Scientist: A proline sits where a loop runs into a strand on our target, an anti-sigma factor antagonist from Streptosporangiaceae, and a nanobody rests against its ring.

The target sequence is MTVLDAYPHGRAGPSGPTSLYLTGTIDIFTSQALRERLLGALRSSTSLLILELSGVSFIDASGLAVLVGIQHRAKSMGITLALASPPPYMSRLLRVTGLDRSLRMAV

The starting nanobody is EVQLVESGGGLVQPGGSLTLSCAASGFTFSIYPMAWYRQAPGKKRELVAFILPSSGTGYMDSVKGRFTISRDNAKNSVYLQMNSLRAEDTAVYYCAAVFIGSLESSWGQGTLVTVSS

Computed backbone of the complex, before any changes:
């Protein structure tokens, strides 16, 4: 699992929207690191966090649990979590688990 | 230096329409999501709509069906078409780029929309 940053530079204002690109596999071995990174992103966002999922080749139950937990945290903070570009297997997985009803999918 | 310049605001009657524009410079516009925010007097700035580089969109519930966000990557511009305007839409409107990691935000001066009879 990799989260890509385009430019690490000092912040002019703490409250802007943010985007994170996820790649690789999200499983029991990577889920805690992902959770910690996503919590950090929520702290730096004012109202919108976009997760780009096109590069995620695999996600299991532990990865889905992280996304659900982050959704609950974002909602409590007044932050919109949007999932962008889920691969077809992931779109199906989100639909069969019902998470597509509680998560905002960008169309 | 990132610059975002909003325009197109004005005074309009309830039920009317306006198109807001945002001209962007200082970054590679075509690869970042863009968003419109608004701030009414005495209230916090709130998300209105966002648009992905691939043109996928999202809207707050109160504007869904009335507002349409779009982008023109060749012109480095994002737009907000606002129809069926209501008094509650009165606010200063700001555009924003959604950078990776939220390491900074650049806000312009915004454009004022006043919906009043």
């Amino acid at each position: 699992m990799t989260v890509l940053d385009a430019y690490p530079h000092g912040r002019a204002g703490p409250s802007g929207p943010t985007s994170l690109y996820l790649t690789g596999t999200i499983d029991i071995f990577t889920s805690q690191a992902l959770r910690e990174r996503l919590l950090g992103a929520l702290r730096s966002s004012t109202s919108l966090l976009i997760l780009e999922l096109s590069g995620v080749s695999f996600i299991d139950a532990s990865g889905l649990a992280v996304l659900v937990g982050i959704q609950h945290r974002a909602k409590s903070m007044g932050i919109t979590l949007a999932l962008a570009s889920p691969p077809p297997y992931m779109s199906r997985l989100l639909r069969v688990t019902g998470l597509d009803r509680s998560l905002r999918m960008a169309v | 230096e990132v610059q975002l310049v909003e325009s197109g605001g004005g005074l309009v009657q309830p039920g009317g329409s306006l198109t807001l524009s945002c001209a962007a410079s200082g970054f590679t516009f075509s690869i970042y999501p863009m968003a419109w925010y608004r701030q009414a007097p005495g209230k916090k700035r709130e998300l209105v709509a966002f648009i992905l580089p691939s043109s996928g969109t999202g809207y707050m519930d109160s504007v869904k069906g009335r507002f349409t966000i779009s982008r023109d990557n060749a012109k480095n511009s994002v737009y907000l078409q606002m129809n069926s305007l209501r008094a509650e839409d009165t606010a200063v409107y700001y555009c924003a780029a959604v950078f990776i990691g939220s390491l900074e935000s650049s806000w312009g001066q915004g454009t004022l929309v006043t919906v009043s009879s």

How do they meet?

Colleague: Numbering each chain sequentially, without an antibody scheme, that proline is target P17, touched by binder Y37, A96 and V98. Binder P33, L47, F50 and L52 cover a patch including target L48, I50, A82 and A106, while the CDR3 backbone hydrogen-bonds to target T18 and S19. Every structure and outcome here is computed, and none comes from measurement.

Scientist: Binder S102 in CDR3 hydrogen-bonds to target G16 and T18, while S105 has no steady partner. What do S102->V and S105->L do?

Colleague: The design ranks lower than its parent, the best design so far, and cannot be placed reliably on the target. Losing the hydroxyl at 102 may matter, but either mutation could be responsible.

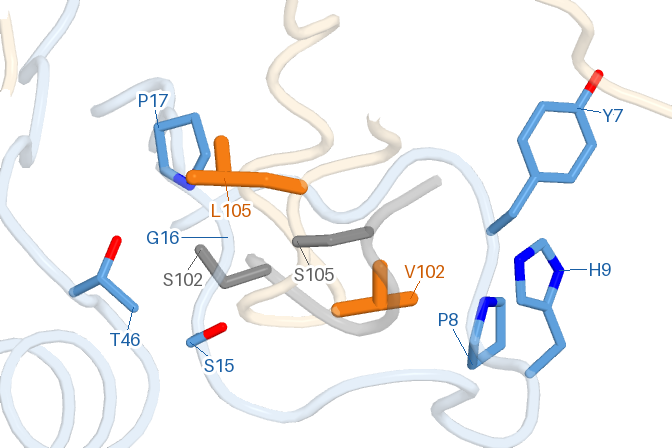
S102->V and S105->L are overlaid on the parent's pose near target G16 and P17, with old side chains gray, new ones orange and target residues blue. Only one of the repeated predictions is pictured each time, with dashes for its possible hydrogen bonds; a bond that most other predictions lack is treated as absent in the text.

Scientist: In CDR2, L52 lies against target I50, A84 and A106. How about L52->F?

Colleague: The modelled interaction gets weaker, and no dependable pose emerges. The larger ring may be hard to accommodate in this parent.

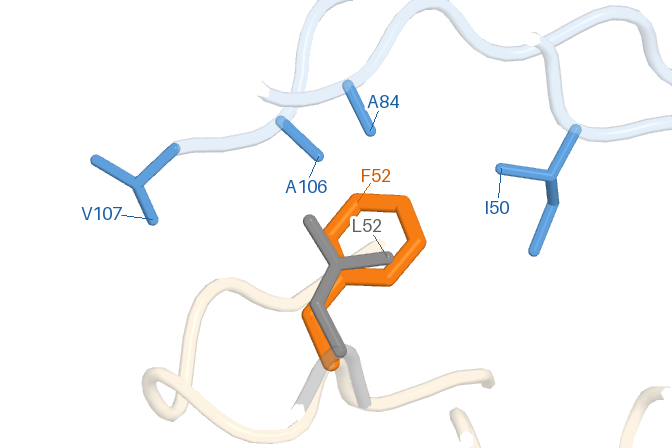
L52->F is shown with target I50, A84 and A106.

Scientist: Binder G56 grazes target V107, and E104 rests on target R11. What follows from G56->S with E104->V?

Colleague: That pair underperforms in silico, with its placement uncertain. Removing an acid beside arginine could cost something, as could losing glycine's flexibility.

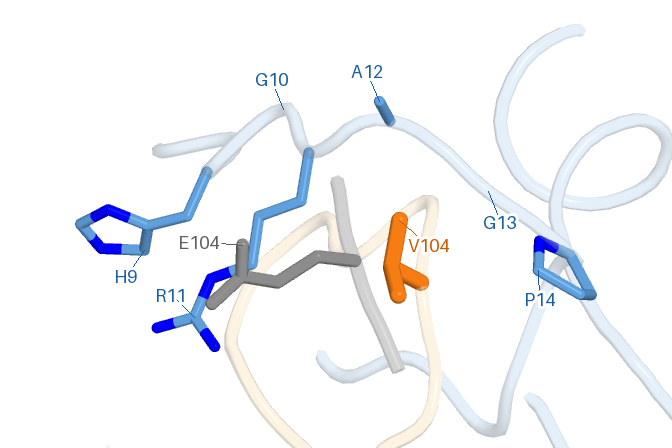
E104->V appears beside the target segment from H9 to P14.

Scientist: P33 in CDR1 touches target I50. What happens with P33->H?

Colleague: It ranks higher and becomes the parent. Histidine keeps the I50 contact and adds hydrogen bonds to target S19 and E52, while the pose shifts and CDR3 rearranges its backbone bonds. The likely advantage is a ring that both packs and reaches polar neighbours, which proline's side chain cannot hydrogen-bond to.

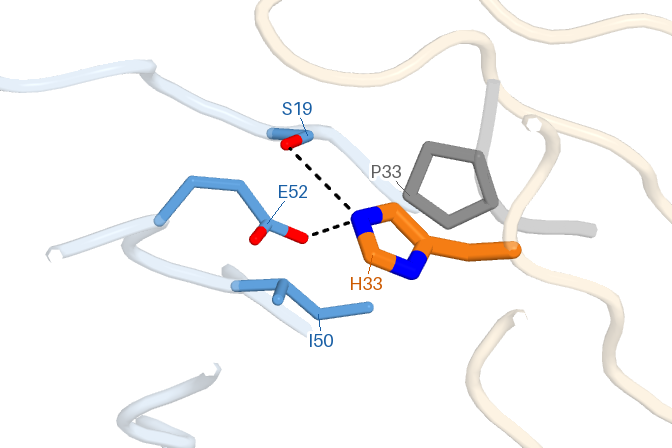
P33->H is drawn with target S19, I50 and E52.

Scientist: With H33 in place, binder L52 still meets target I50, A84 and A106. What does L52->F do here?

Colleague: It ranks about level, so leucine stays. Phenylalanine keeps those contacts and also reaches target A82 and L83. The shifted pose may make room for it, but touching more residues brings no clear gain.

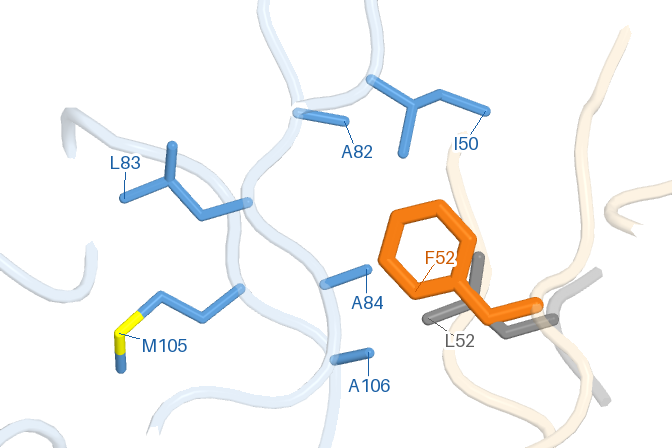
L52->F is shown among target I50, A82, L83, A84 and A106.

Scientist: Binder G56 brushes target A106 and V107, and the G101 backbone bonds to target S19. What about G56->W and G101->L?

Colleague: This design is far less likely to bind, by the model, and has no trustworthy pose. Either loop may need glycine's small size or backbone freedom.

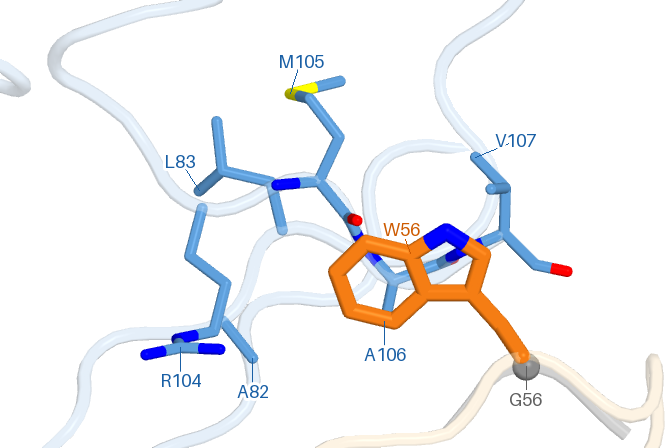
G56->W is overlaid on the parent's pose near target R104, A106 and V107.

Scientist: Binder G58 has no regular contact, and F99 only skims target S19. How do G58->Y and F99->N fare?

Colleague: The modelled interaction gets stronger, and both carry forward. Y58 lies across target T80, A82, R104 and A106. N99 touches target Y7 and T18 and hydrogen-bonds to the backbone of P17 and S19. In the shifted pose, binder D61 also forms a salt bridge with target R104. Added packing or better backbone pairing could explain the gain, so neither mutation gets sole credit.

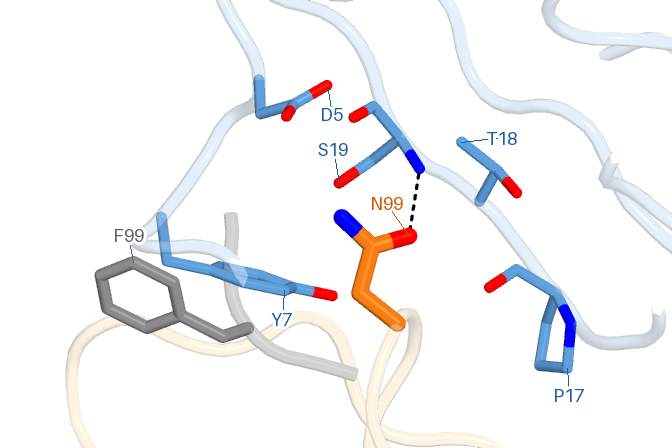
F99->N is shown near target Y7, P17, T18 and S19, with the old binder laid onto the new pose.

Scientist: Binder V98 now contacts target P17, T18, S19 and I50, while I100 has no settled partner. What comes of V98->T and I100->P?

Colleague: They rank far lower, leaving the pose unresolved. Threonine may put a hydroxyl where a nonpolar group fits, though proline's restriction of the backbone could contribute in this setting.

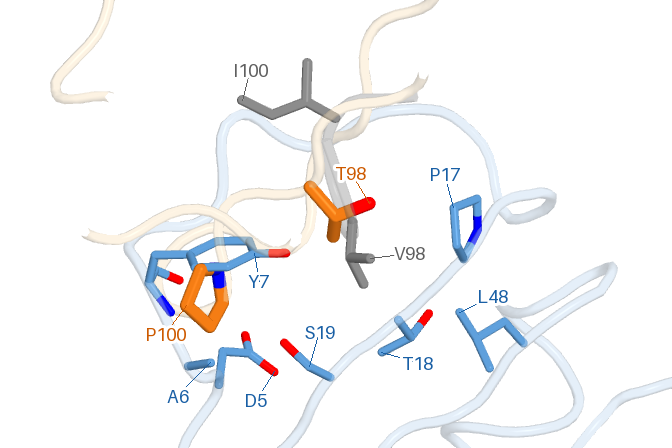
V98->T and I100->P are overlaid on the parent's pose near target P17, T18 and S19.

Scientist: Binder F50 covers target L48, I50, A82 and A106, and S102 lightly touches target A12, S15 and G16. And F50->L with S102->N?

Colleague: The design underperforms badly in silico, without a convincing placement. Leucine may cover that hydrophobic patch less well than a ring, although its effect is not isolated.

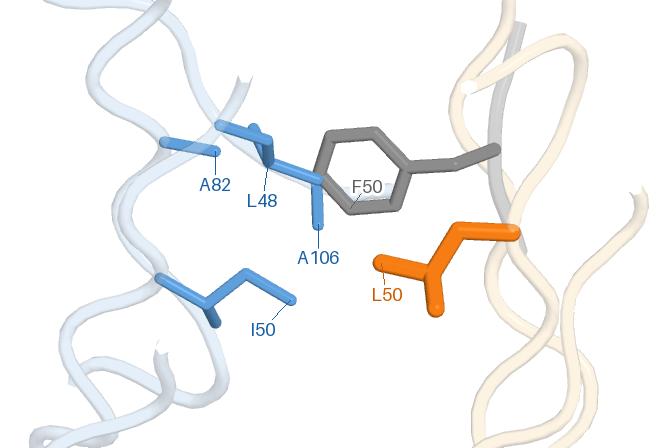
F50->L is drawn against target L48, I50, A82 and A106.

Scientist: Take V98->P and N99->V. Both old residues lie along target P17 to S19, with N99 supplying hydrogen bonds. What happens?

Colleague: The modelled interaction gets much weaker, and the arrangement is uncertain. Proline lacks a backbone amide hydrogen and valine lacks a polar side chain, so either might disturb the fit along this strand.

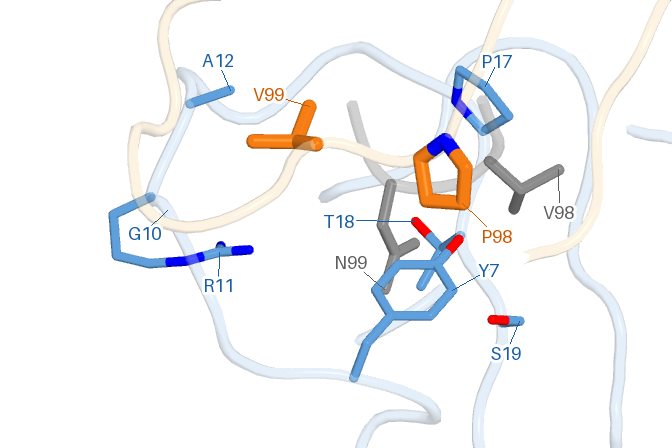
V98->P and N99->V are overlaid on the parent's pose near target Y7, P17, T18 and S19.

Scientist: Binder H33 touches target I50 and bonds to E52, while Y58 spans target T80, A82, R104 and A106. What about H33->A and Y58->G?

Colleague: By the model, binding is much less likely. A33 hardly reaches target I50, G58 has no steady contact, and the pose shifts, losing the salt bridge to target R104. The earlier single mutation at 33 suggests that losing histidine is at least part of the cause.

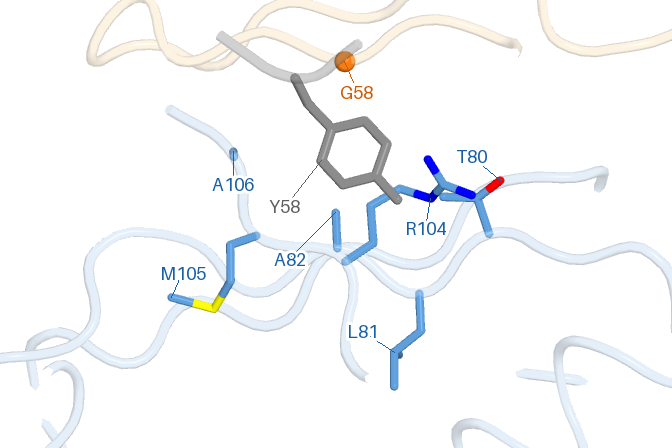
Y58->G is shown with target T80, A82, R104 and A106.

Scientist: Suppose H33->A comes with V98->T, changing the histidine on target I50 and E52 and the valine on target P17 to S19 and I50?

Colleague: That ranks far below the parent, with no reliable pose to inspect. Both mutations have appeared in other steep losses, which suggests these positions matter without dividing the blame.

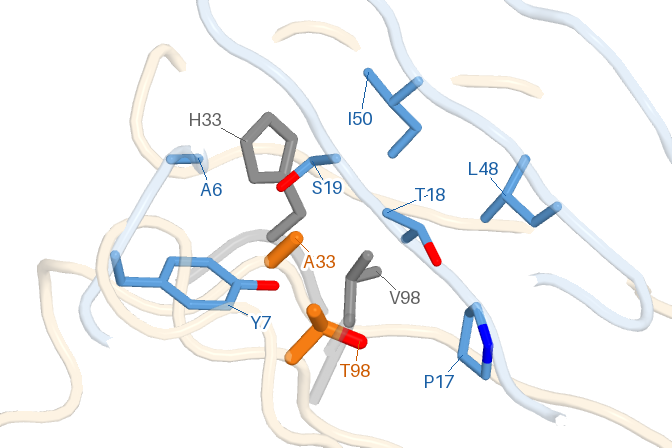
H33->A and V98->T are overlaid on the parent's pose near target P17, S19 and I50.

Scientist: Binder G56 just reaches target V107, and L103 just reaches target A12. How do G56->S and L103->P compare?

Colleague: In silico, they underperform by a wide margin. S56 settles against target V107 and P103 grazes target S15. Nearby, binder L52 loses target A106, Y58 loses target A82, and Y59 loses a backbone bond to target R104. Lightly contacting residues may therefore matter by shaping their loops.

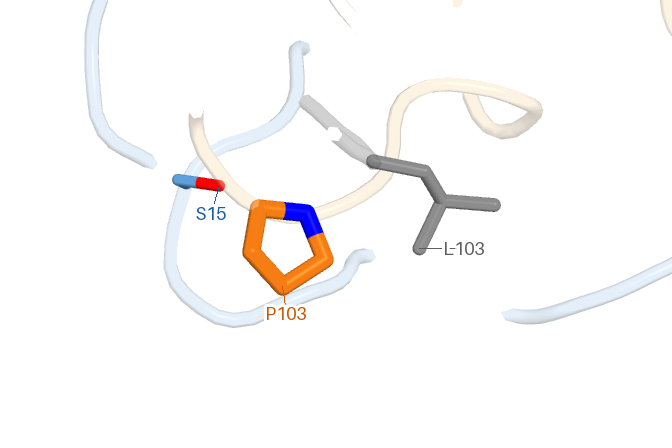
L103->P is shown near target S15, with the old binder laid onto the new pose.

Scientist: What about Y58->W alone, where tyrosine meets target T80, A82, R104 and A106?

Colleague: The modelled interaction weakens. Tryptophan keeps those partners except A82, and binder N99 loses target Y7. The bulkier ring seems to fit this surface less well.

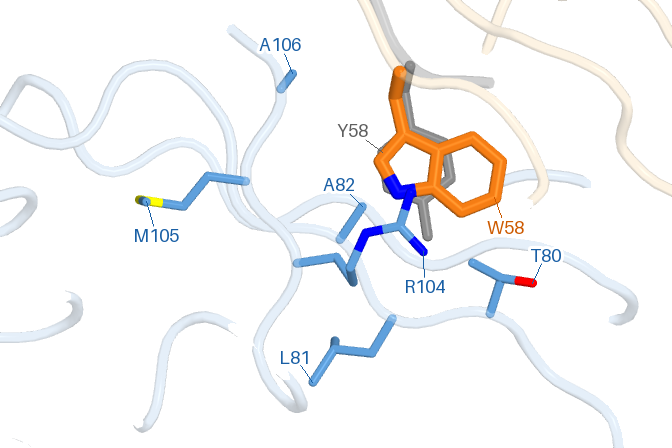
Y58->W is drawn beside target T80, A82, R104 and A106.

Scientist: Neither P53 in CDR2 nor I100 in CDR3 touches the target consistently. What do P53->N and I100->P give?

Colleague: This design outperforms the parent in silico and replaces it. P100 rests on target E52, while N53 has no steady partner. As the pose shifts, binder Y37, R45 and L52 gain target S47, P14 and I50 respectively, though other CDR2 contacts go. Proline may set a useful CDR3 shape, or asparagine may relax CDR2. It also makes V98->T the likelier cause of the earlier loss with I100->P.

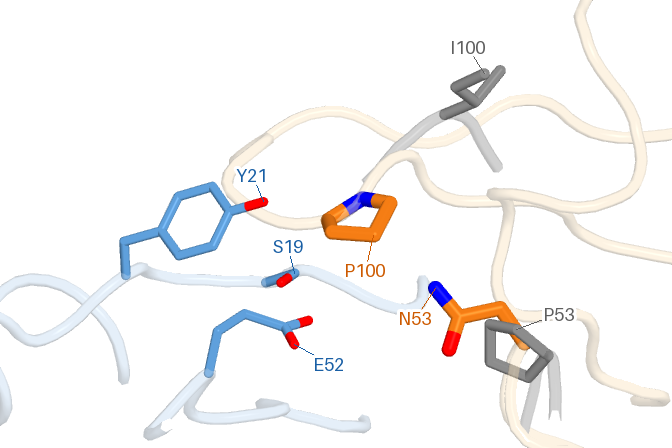
I100->P and P53->N are shown with target S19, Y21 and E52, with the old binder laid onto the new pose.

Scientist: Binder F50 now sits on target L48, A82 and A106, and N99 only brushes target S19. What of F50->S and N99->H?

Colleague: The design ranks much lower and cannot be positioned with confidence. A small polar serine probably leaves the hydrophobic patch poorly covered, though histidine may contribute.

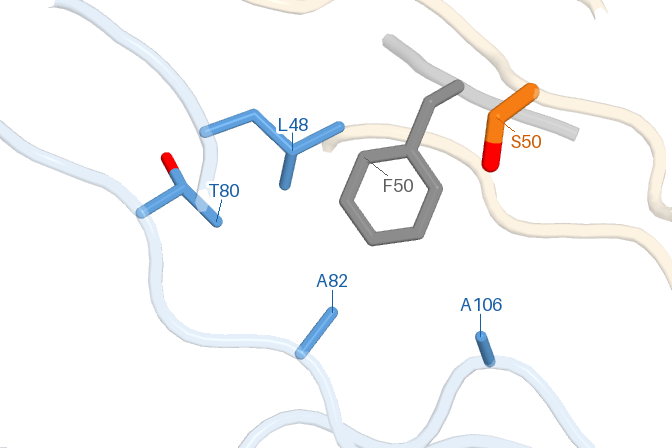
F50->S appears with target L48, T80, A82 and A106.

Scientist: Binder S102 pairs backbone to backbone with target S19, and L103 skims target T18 and S19. How about S102->Y and L103->H?

Colleague: It is less likely to bind, by the model. Y102 keeps the backbone bond and H103 meets target T18 and L20, but binder R45, A96 and V98 lose target P14, P17 and T18 respectively. The new packing may come at the expense of the old.

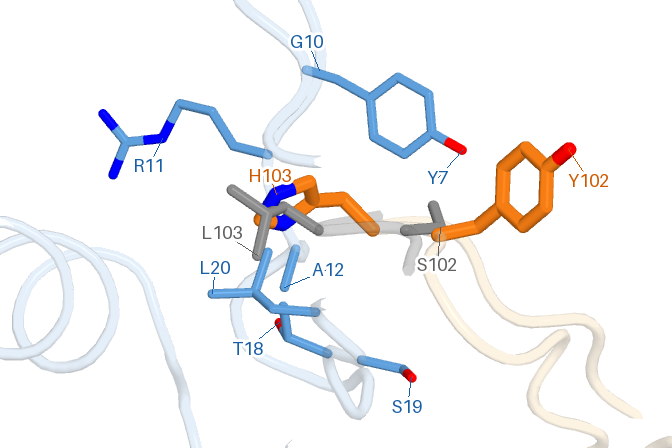
S102->Y and L103->H are drawn near target T18, S19 and L20.

Scientist: And P100->Y with S102->T, where proline touches target E52 and serine pairs with target S19?

Colleague: They rank lower. Y100 lies on target S19, T102 has no steady contact, and in the shifted pose binder G101 also loses its bond to S19. Some CDR2 contacts return, but apparently too little is gained to offset the lost backbone bonds.

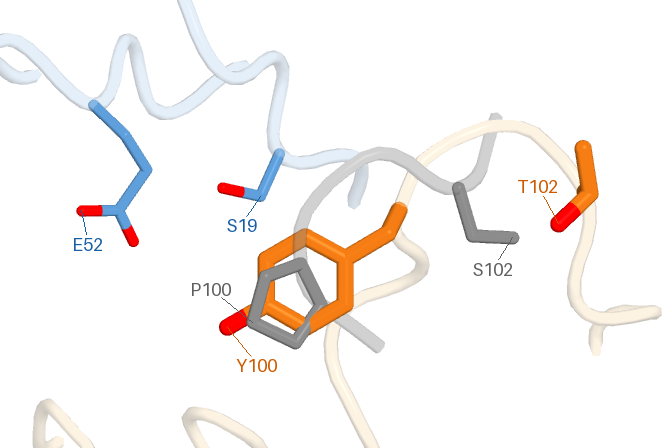
P100->Y and S102->T are shown near target S19 and E52, with the old binder laid onto the new pose.

Scientist: Binder F50 contacts target L48, A82 and A106, while Y58 now leans only on target R104. What happens with F50->Y and Y58->G?

Colleague: The modelled interaction gets stronger, and both mutations are kept. Y50 covers target L48 and A82, and G58 has no lasting contact. These contacts do not explain the gain, but tyrosine at 58 is evidently dispensable in this setting.

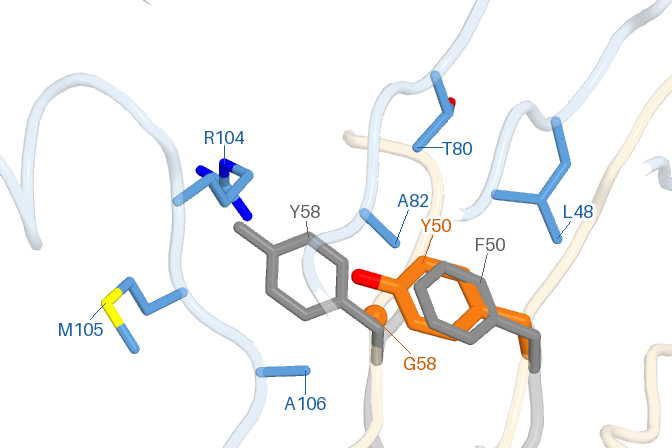
F50->Y and Y58->G appear with target L48, T80, A82, R104 and A106.

Scientist: Which design is best overall?

Colleague: That one. It carries P33->H, F50->Y, P53->N, F99->N and I100->P, ranks far higher than the start, and has a confidently predicted interface.

Its sequence is EVQLVESGGGLVQPGGSLTLSCAASGFTFSIYHMAWYRQAPGKKRELVAYILNSSGTGYMDSVKGRFTISRDNAKNSVYLQMNSLRAEDTAVYYCAAVNPGSLESSWGQGTLVTVSS

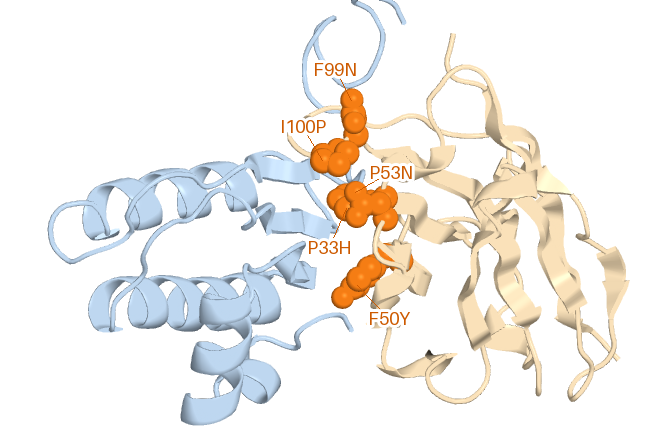
The whole final complex shows the target in pale blue and the binder in pale orange, with side chains that differ from the start as orange spheres.

Scientist: So what does this target want from a binder?

Colleague: The predictions favor covering the hydrophobic patch at target L48, I50, A82, A84 and A106 with binder L47, L52 and an aromatic ring at 50. At its edge they favor histidine at binder 33, which packs against target I50 and bonds to E52. That is the only gain traced to a single mutation.

They also favor surrounding target P17 with binder Y37, A96, V98, S105 and W107, while the backbone of G101 and S102 bonds to target S19. Binder N53, N99 and P100 accompany gains, possibly through loop shape. Position 58 can be tyrosine or glycine depending on context.

They disfavor tryptophan at binder 58 and give no reward for phenylalanine at 52. Designs that shrink 33 or 50, or replace G56, V98, G101, S102 or L103, all rank lower, although those mutations come in pairs, so each individual warning remains an inference.